# Mutating a nanobody against Marinomonas Mmwyl1_2395

The target is Mmwyl1_2395, a UPF0102 family protein from Marinomonas. Its site spans several strands, nearby loops and helical residues, and the C-terminal tail. The binding effects described here come from modelling, as do the structures, and none is an experimental finding.

Target sequence: MRPVTSFLNRKKAPKNNGDKAEQAAEAFLRKQGLRFVERNFFCRIGEIDLIFLDQNTYVFVEVRFRANNTHGNAAESLGQSKLKKVRNSAALWLQKNNKVNNSSRFDAILFDEKIDSQHLTWLKAVF

Starting nanobody, the first working design: QVQLQESGGGLVQPGGSLRLSCAASGSVSSIVNTGWYRQDPGKGRELVALINKNGYELYAGSVKGRFTISRDNAKNTVYLEMSSLKPEDTAVYYCNANTLSASGGGRQFWGQGTQVTVSS

The predicted pose of the binder on its target:
């Protein structure tokens, strides 16, 4: 019998709302003319959902989906502790890719109720 | 460059109301969102409410339904109307503005903070 934790952590699970939201956000930003760089950057410090290039500026994107019954979770997504982890992860990414002298910014894409373009809000430079 | 001036803090009783104001000056046309954060001593700043240039409003769960953020573009001022105040709302409240440069880079600006105390 395989270890359940190991199997679940490495299994290619069916798409969930988080994966669907990230895919929808990526498609939206591509349509806005931003150049896709990387998704799901993980490091010891934290993680970054999406990384894009807007002209010469690296855009680090936090993606959140907010269902009707989960009121208030948007504040946790934009709270200081979460944003600090995203900023620290972005600094590491810029260092590893020799882009520390590039402009950067931190955006959020929020989906309210449904994961589609009609329920998407793009907050530029929100943190 | 953007400068932010908060006002409207003070001491109120539980169940009371206050209106905070954040007047922005300088390069105000570059502001893409303005918000309010609050901070207890020894803790980090937590988002309370935010309004972007298109009018989208975002609230922390703990204040939703009790606080309202609004903007007066003629005065370059953002307001936080706080009602049904609780002792847990006691904090220093900071105004925050985020700008977007022509090259697409973001910058944050902060006010000096205004104390809100909810106590009998």
């Amino acid at each position: 019998m395989r270890p359940v934790t190991s199997f679940l952590n490495r299994k290619k699970a069916p798409k969930n709302n988080g994966d669907k939201a990230e895919q929808a956000a990526e498609a939206f930003l591509r349509k806005q003319g931003l150049r896709f760089v990387e998704r799901n950057f993980f490091c010891r410090i934290g993680e970054i959902d999406l990384i894009f290039l807007d002209q010469n500026t690296y855009v680090f994107v936090e993606v959140r989906f907010r269902a009707n019954n989960t009121h208030g979770n948007a504040a946790e997504s934009l709270g200081q502790s979460k944003l600090k982890k995203v900023r620290n992860s972005a600094a590491l990414w810029l260092q590893k890719n020799n882009k520390v002298n590039n402009s950067s910014r931190f955006d959020a894409i929020l989906f309210d109720e449904k994961i589609d373009s009609q329920h998407l809000t793009w907050l530029k430079a929100v943190f | 460059q953007v400068q932010l001036q908060e006002s409207g803090g003070g001491l109120v009783q539980p169940g009371g109301s206050l209106r905070l104001s954040c007047a922005a000056s300088g390069s105000v046309s570059s502001i893409v969102n303005t918000g309010w954060y609050r901070q207890d001593p020894g803790k980090g700043r937590e988002l309370v409410a935010l309004i972007n240039k298109n009018g989208y409003e975002l609230y922390a769960g703990s204040v939703k339904g009790r606080f309202t953020i609004s903007r007066d573009n003629a005065k370059n001022t953002v307001y936080l109307e706080m009602s049904s105040l609780k002792p847990e709302d006691t904090a220093v409240y900071y105004c925050n503005a985020n700008t977007l440069s022509a090259s697409g880079g973001g910058r944050q600006f902060w006010g000096q903070g205004t104390q809100v105390t909810v106590s009998s």

Residues are numbered sequentially along each chain, without an antibody numbering scheme. Mutations are always in the binder.

## N33T+Y56F+L100V

Is N33T+Y56F+L100V an improvement in binding?

Result: No, a large predicted regression, with no reliable pose. In the working design, N33 in CDR1 hydrogen-bonds to the backbone of target K124, and L100 in CDR3 rests against target R105 and K124. Y56 in CDR2 packs on target L110, T121 and L123 and hydrogen-bonds to D112, a bond phenylalanine cannot make. Which change matters most is unclear.

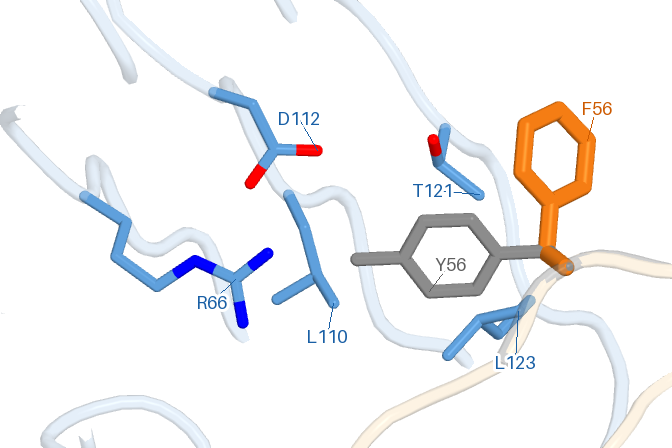
Y56F overlaid on the working design's pose near target L110, D112 and L123, with the old side chain gray, the new one orange and target residues blue. Only one of the repeated predictions is pictured each time, with dashes for its possible hydrogen bonds; the discussion ignores those that don't recur across predictions.

## L58F+G104L

Does L58F+G104L tend to improve or spoil binding?

Result: It is predicted to spoil it badly, and the placement becomes uncertain. L58 in CDR2 normally meets target L110, while G104 in CDR3 makes a backbone hydrogen bond to target R105. Both mutations add bulk, and losing glycine may also restrict the loop's shape.

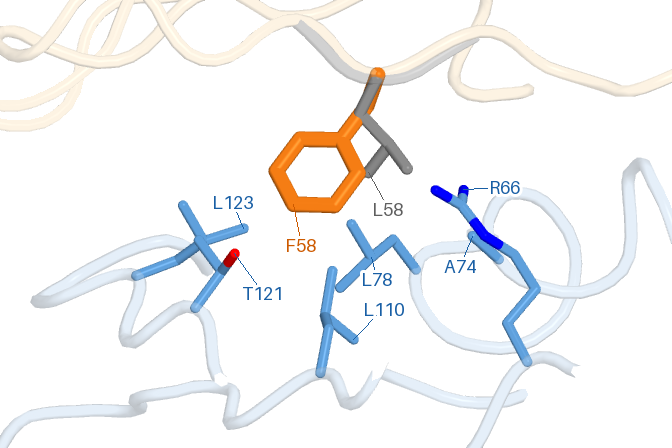
L58F overlaid on the working pose near target L78, L110 and L123.

## V28T+L58F+N98R

Would V28T+L58F+N98R bind better or worse than the working design?

Result: Much worse, by prediction, with no dependable pose. V28 in CDR1 has no lasting target contact to lose, whereas N98 in CDR3 lies against target A125 and V126. L58F recurs and is a suspect, but it is not isolated.

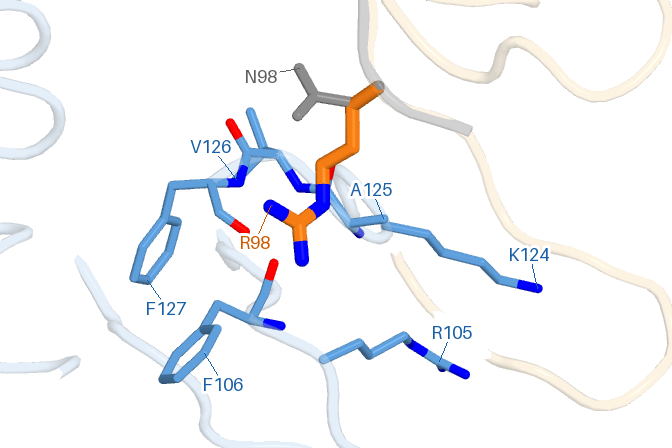
N98R overlaid on the working pose near target A125, V126 and F127.

## N98R+G105H

Would N98R+G105H leave the binder binding any differently?

Result: Yes, far more weakly in the model, which finds no convincing arrangement. Besides changing the residue against the target's tail, this mutant replaces G105 in CDR3, which only grazes target T57, S103, S104 and R105. A histidine ring might crowd that spot.

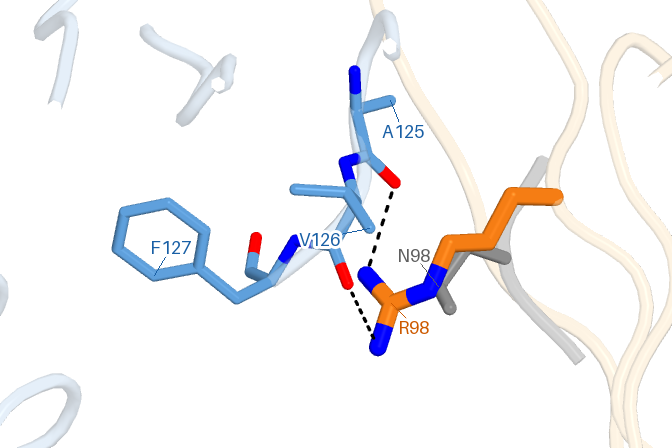
N98R with target A125, V126 and F127.

## L50K+L100Q

Does L50K+L100Q improve on the working design?

Result: No, predicted binding falls sharply and the pose is unresolved. L50 in CDR2 brushes target V126, and L100 leans on target R105 and K124. Both replacements are polar and may suit valine and the hydrocarbon stems of those basic residues less well.

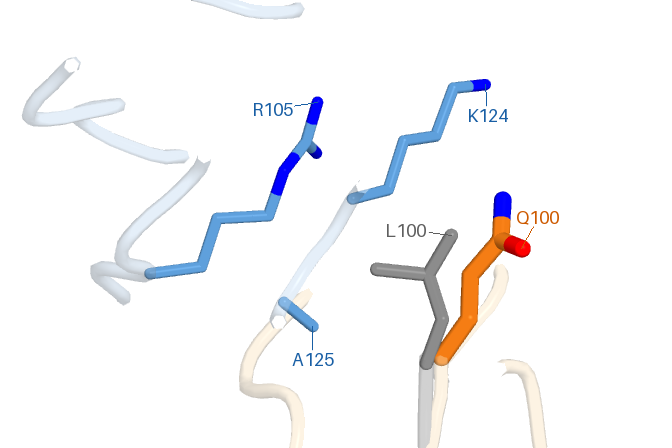
L100Q overlaid on the working pose near target R105, K124 and A125.

## N52K+G104F

Is N52K+G104F likely to help or harm binding?

Result: It is expected to do considerable harm, leaving no trustworthy pose. N52 in CDR2 sits against target L123, where a long, charged lysine may fit poorly. Phenylalanine also removes the flexibility of the glycine that bonds to target R105.

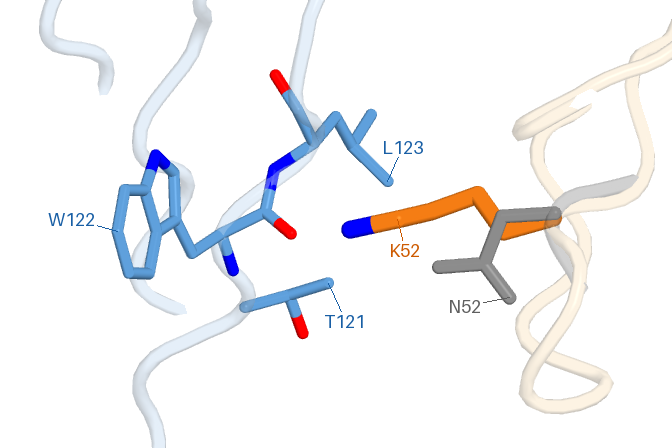
N52K overlaid on the working pose near target T121, W122 and L123.

## Y56F+L100Q+G105D

Would Y56F+L100Q+G105D be the better or the worse binder?

Result: Far worse, according to the model, which cannot settle its position. The hydroxyl that bonds to target D112 is gone, and position 100 turns polar. Aspartate might seem suited to nearby target R105, but no benefit shows in this combination.

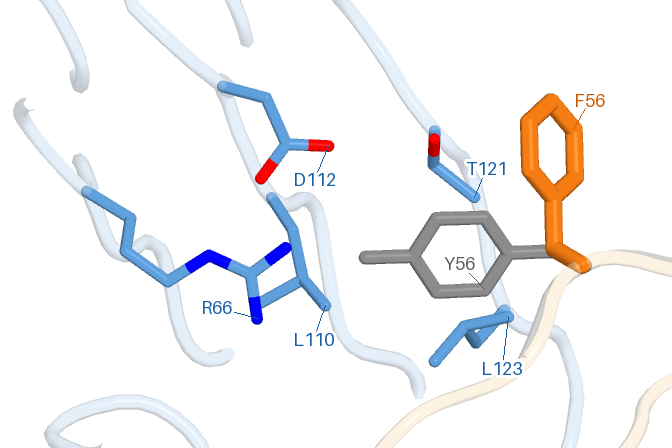
Y56F overlaid on the working pose near target R66, L110 and D112.

## Y56F+L58F+G105H

Does Y56F+L58F+G105H make any difference to binding?

Result: Yes, predicted binding is much weaker, without a credible pose. Both CDR2 residues that touch target L110 change, and CDR3 gains a bulky ring. Keeping the CDR2 patch hydrophobic is not enough here.

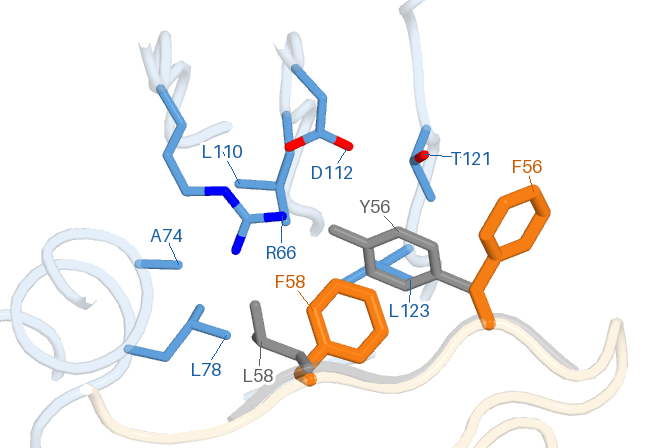
Y56F+L58F overlaid on the working pose near target L78, L110, D112 and L123.

## N98V+L100W

Is N98V+L100W a step forward?

Result: No, a large computed step back, with the docking left in doubt. Valine removes side-chain hydrogen bonding potential beside target A125 and V126. Tryptophan may be too large for leucine's place against target R105 and K124.

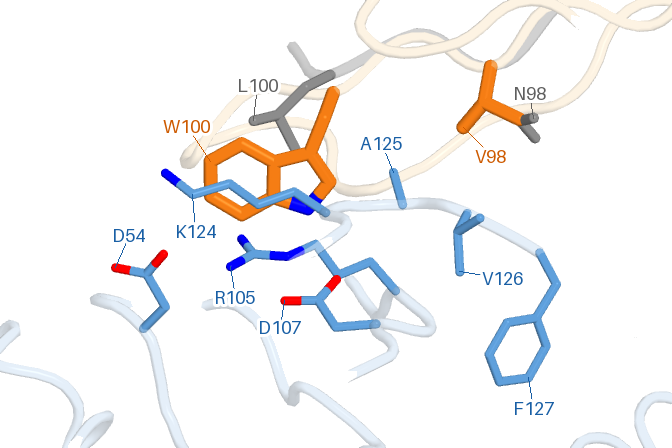
N98V+L100W overlaid on the working pose near target R105, K124, A125 and V126.

## Y56I+L100Y

Does Y56I+L100Y tend to strengthen or weaken binding?

Result: It weakens predicted binding greatly, and no firm pose emerges. Isoleucine lacks the broad ring that covers target L110, T121 and L123, as well as the hydroxyl for D112. Tyrosine adds another large aromatic to those tried at position 100, possibly crowding target R105.

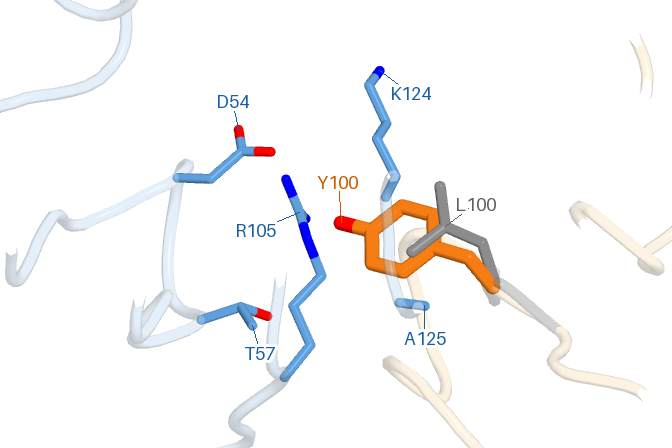
L100Y overlaid on the working pose near target D54, R105 and K124.

## Y56V+L58F

How would Y56V+L58F compare with the working design?

Result: Its modelled binding is far worse and its placement unreliable. One neighbor over target L110 shrinks while the other grows. A ring at binder position 58 apparently cannot stand in for the one lost at 56.

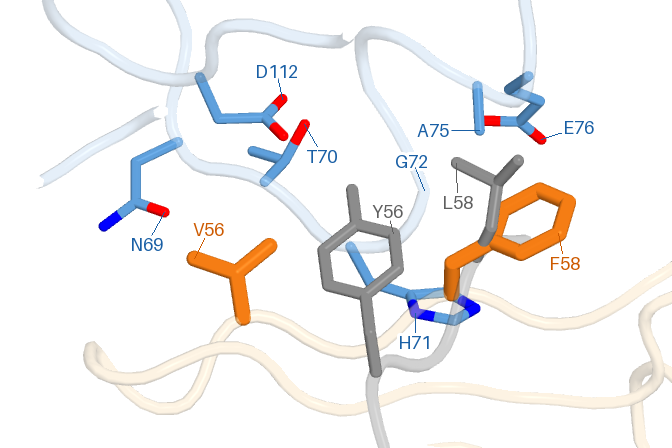
Y56V+L58F with target H71, G72, A75, E76 and D112.

## Y59G+L100F+G104Q

Would Y59G+L100F+G104Q change binding?

Result: Yes, it is predicted to be much weaker, with no well-defined pose. Y59 in CDR2 only skims target A75, though glycine there could loosen the nanobody's own strand. The other mutations enlarge two CDR3 residues that meet target R105.

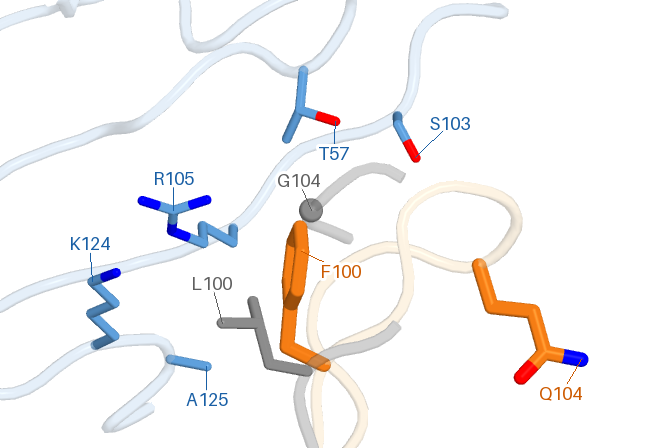
L100F+G104Q overlaid on the working pose near target T57, R105 and K124.

## A102S+G106A

Does A102S+G106A represent an improvement?

Result: Yes, a predicted improvement, and it becomes the working design. Both positions are in CDR3. A102 has no steady contact, whereas S102 forms a backbone hydrogen bond to target Q55. Glycine 106 only grazes the target, but alanine packs on target R105.

Binder N33 gains a hydrogen bond to the backbone of target A125, and binder G105 bonds through its backbone to target T57. Binder Q108 loses its packing on target F127. These small additions may settle the loop, though their separate shares are unknown.

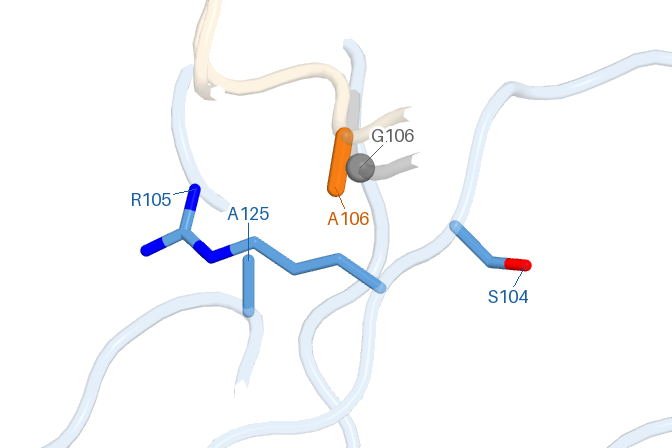
G106A with target S104, R105 and A125.

## N98R+L100V+G105A

Does N98R+L100V+G105A tend to improve or spoil binding?

Result: It improves predicted binding, and all three mutations are carried forward. N98 merely packs on target A125. R98 packs on both A125 and F127 and hydrogen-bonds to the backbones of A125, V126 and F127, plausibly because its long side chain offers several donors to the tail's oxygens. Binder V100 keeps the contact with target R105 but gives up K124, and binder A105 preserves the backbone bond to target T57.

Binder V32 now packs on target K124, although binder K53 brings a like charge close to it. The bond from binder S102 to target Q55 disappears. N98R and L100V both appeared in poorer mutants, so their value may depend on the accompanying changes.

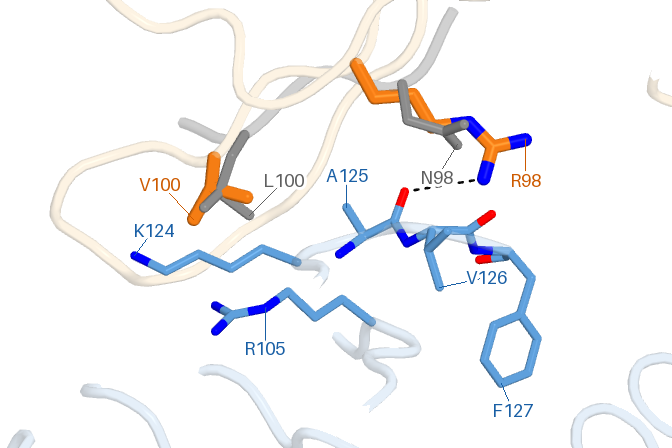
N98R+L100V with target R105, K124, A125, V126 and F127.

## L58T+R98Y+S102N

Would L58T+R98Y+S102N bind better or worse?

Result: Far worse in the prediction, which yields no secure pose. Tyrosine cannot reproduce arginine's set of bonds to the target's tail, a plausible cause. Threonine also shortens L58, which now rests on target A75, while S102 has only a faint contact with target Q55 to lose.

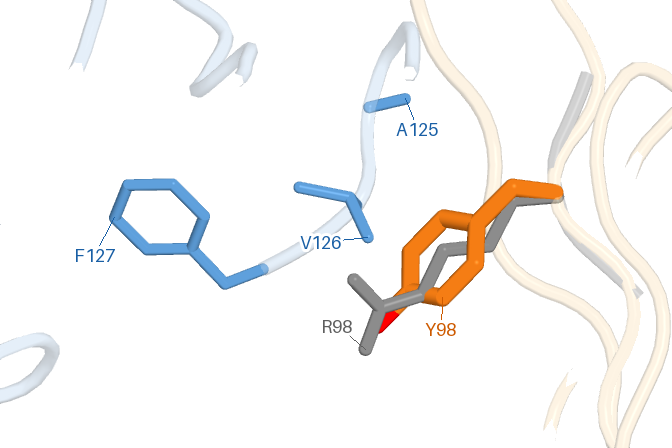
R98Y overlaid on the working pose near target A125, V126 and F127.

## L50V+G104K

Would L50V+G104K bind any differently?

Result: Yes, much more weakly by prediction, despite several new contacts. V50 packs on target V126, which leucine only brushes. K104 keeps the backbone bond to target R105 and adds packing on D54 and Q55. Binder L47 gains a bond to target Q80, and binder Y56 and E57 meet target E76.

The like-charge pairing at target K124 goes, but so do binder L58's contact with target A75 and binder R98's bond to target V126. The binder may have shifted, though the contacts do not explain so large a drop.

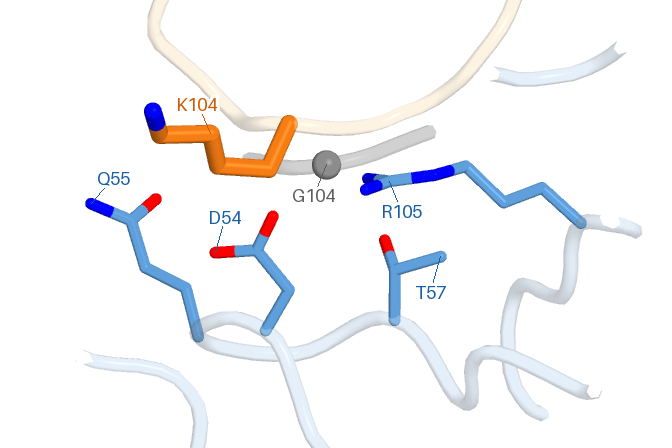
G104K with target D54, Q55, T57 and R105.

## The resulting design

The best design carries N98R+L100V+A102S+G105A+G106A, all in CDR3. It is predicted to bind far better than the start, with moderate confidence in the modelled interface.

Final sequence: QVQLQESGGGLVQPGGSLRLSCAASGSVSSIVNTGWYRQDPGKGRELVALINKNGYELYAGSVKGRFTISRDNAKNTVYLEMSSLKPEDTAVYYCNARTVSSSGAARQFWGQGTQVTVSS

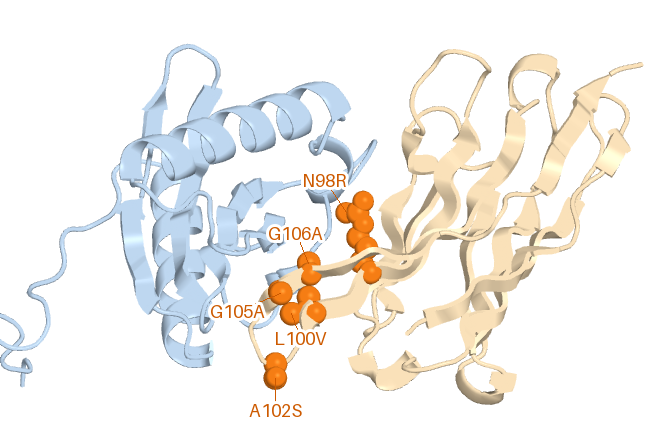
The whole final complex, with the target pale blue, the binder pale orange and side chains that differ from the start as orange spheres.

## What this target wants

The predictions favor hydrogen bond donors along the backbone of the target's tail: binder N33 for K124 and A125, and binder R98 for A125 through F127. They also favor a compact CDR3. Binder V100 and A106 pack on target R105, while the backbone of binder S103, G104 and A105 bonds to target T57 and R105.

In CDR2, the favored design keeps N52 against target L123, L58 against target A75, and the ring of Y56 across target A75, L110, T121 and L123. That tyrosine's initial bond to target D112 does not persist. Binder V32 covers target K124, and framework K64 forms a salt bridge with target E76.

The predictions disfavor mutants that replace binder Y56, L58 or G104, put an aromatic or glutamine at 100, or put histidine or aspartate at 105. All were tested alongside other mutations, so these are cautions about combinations and do not establish the cost of any single change.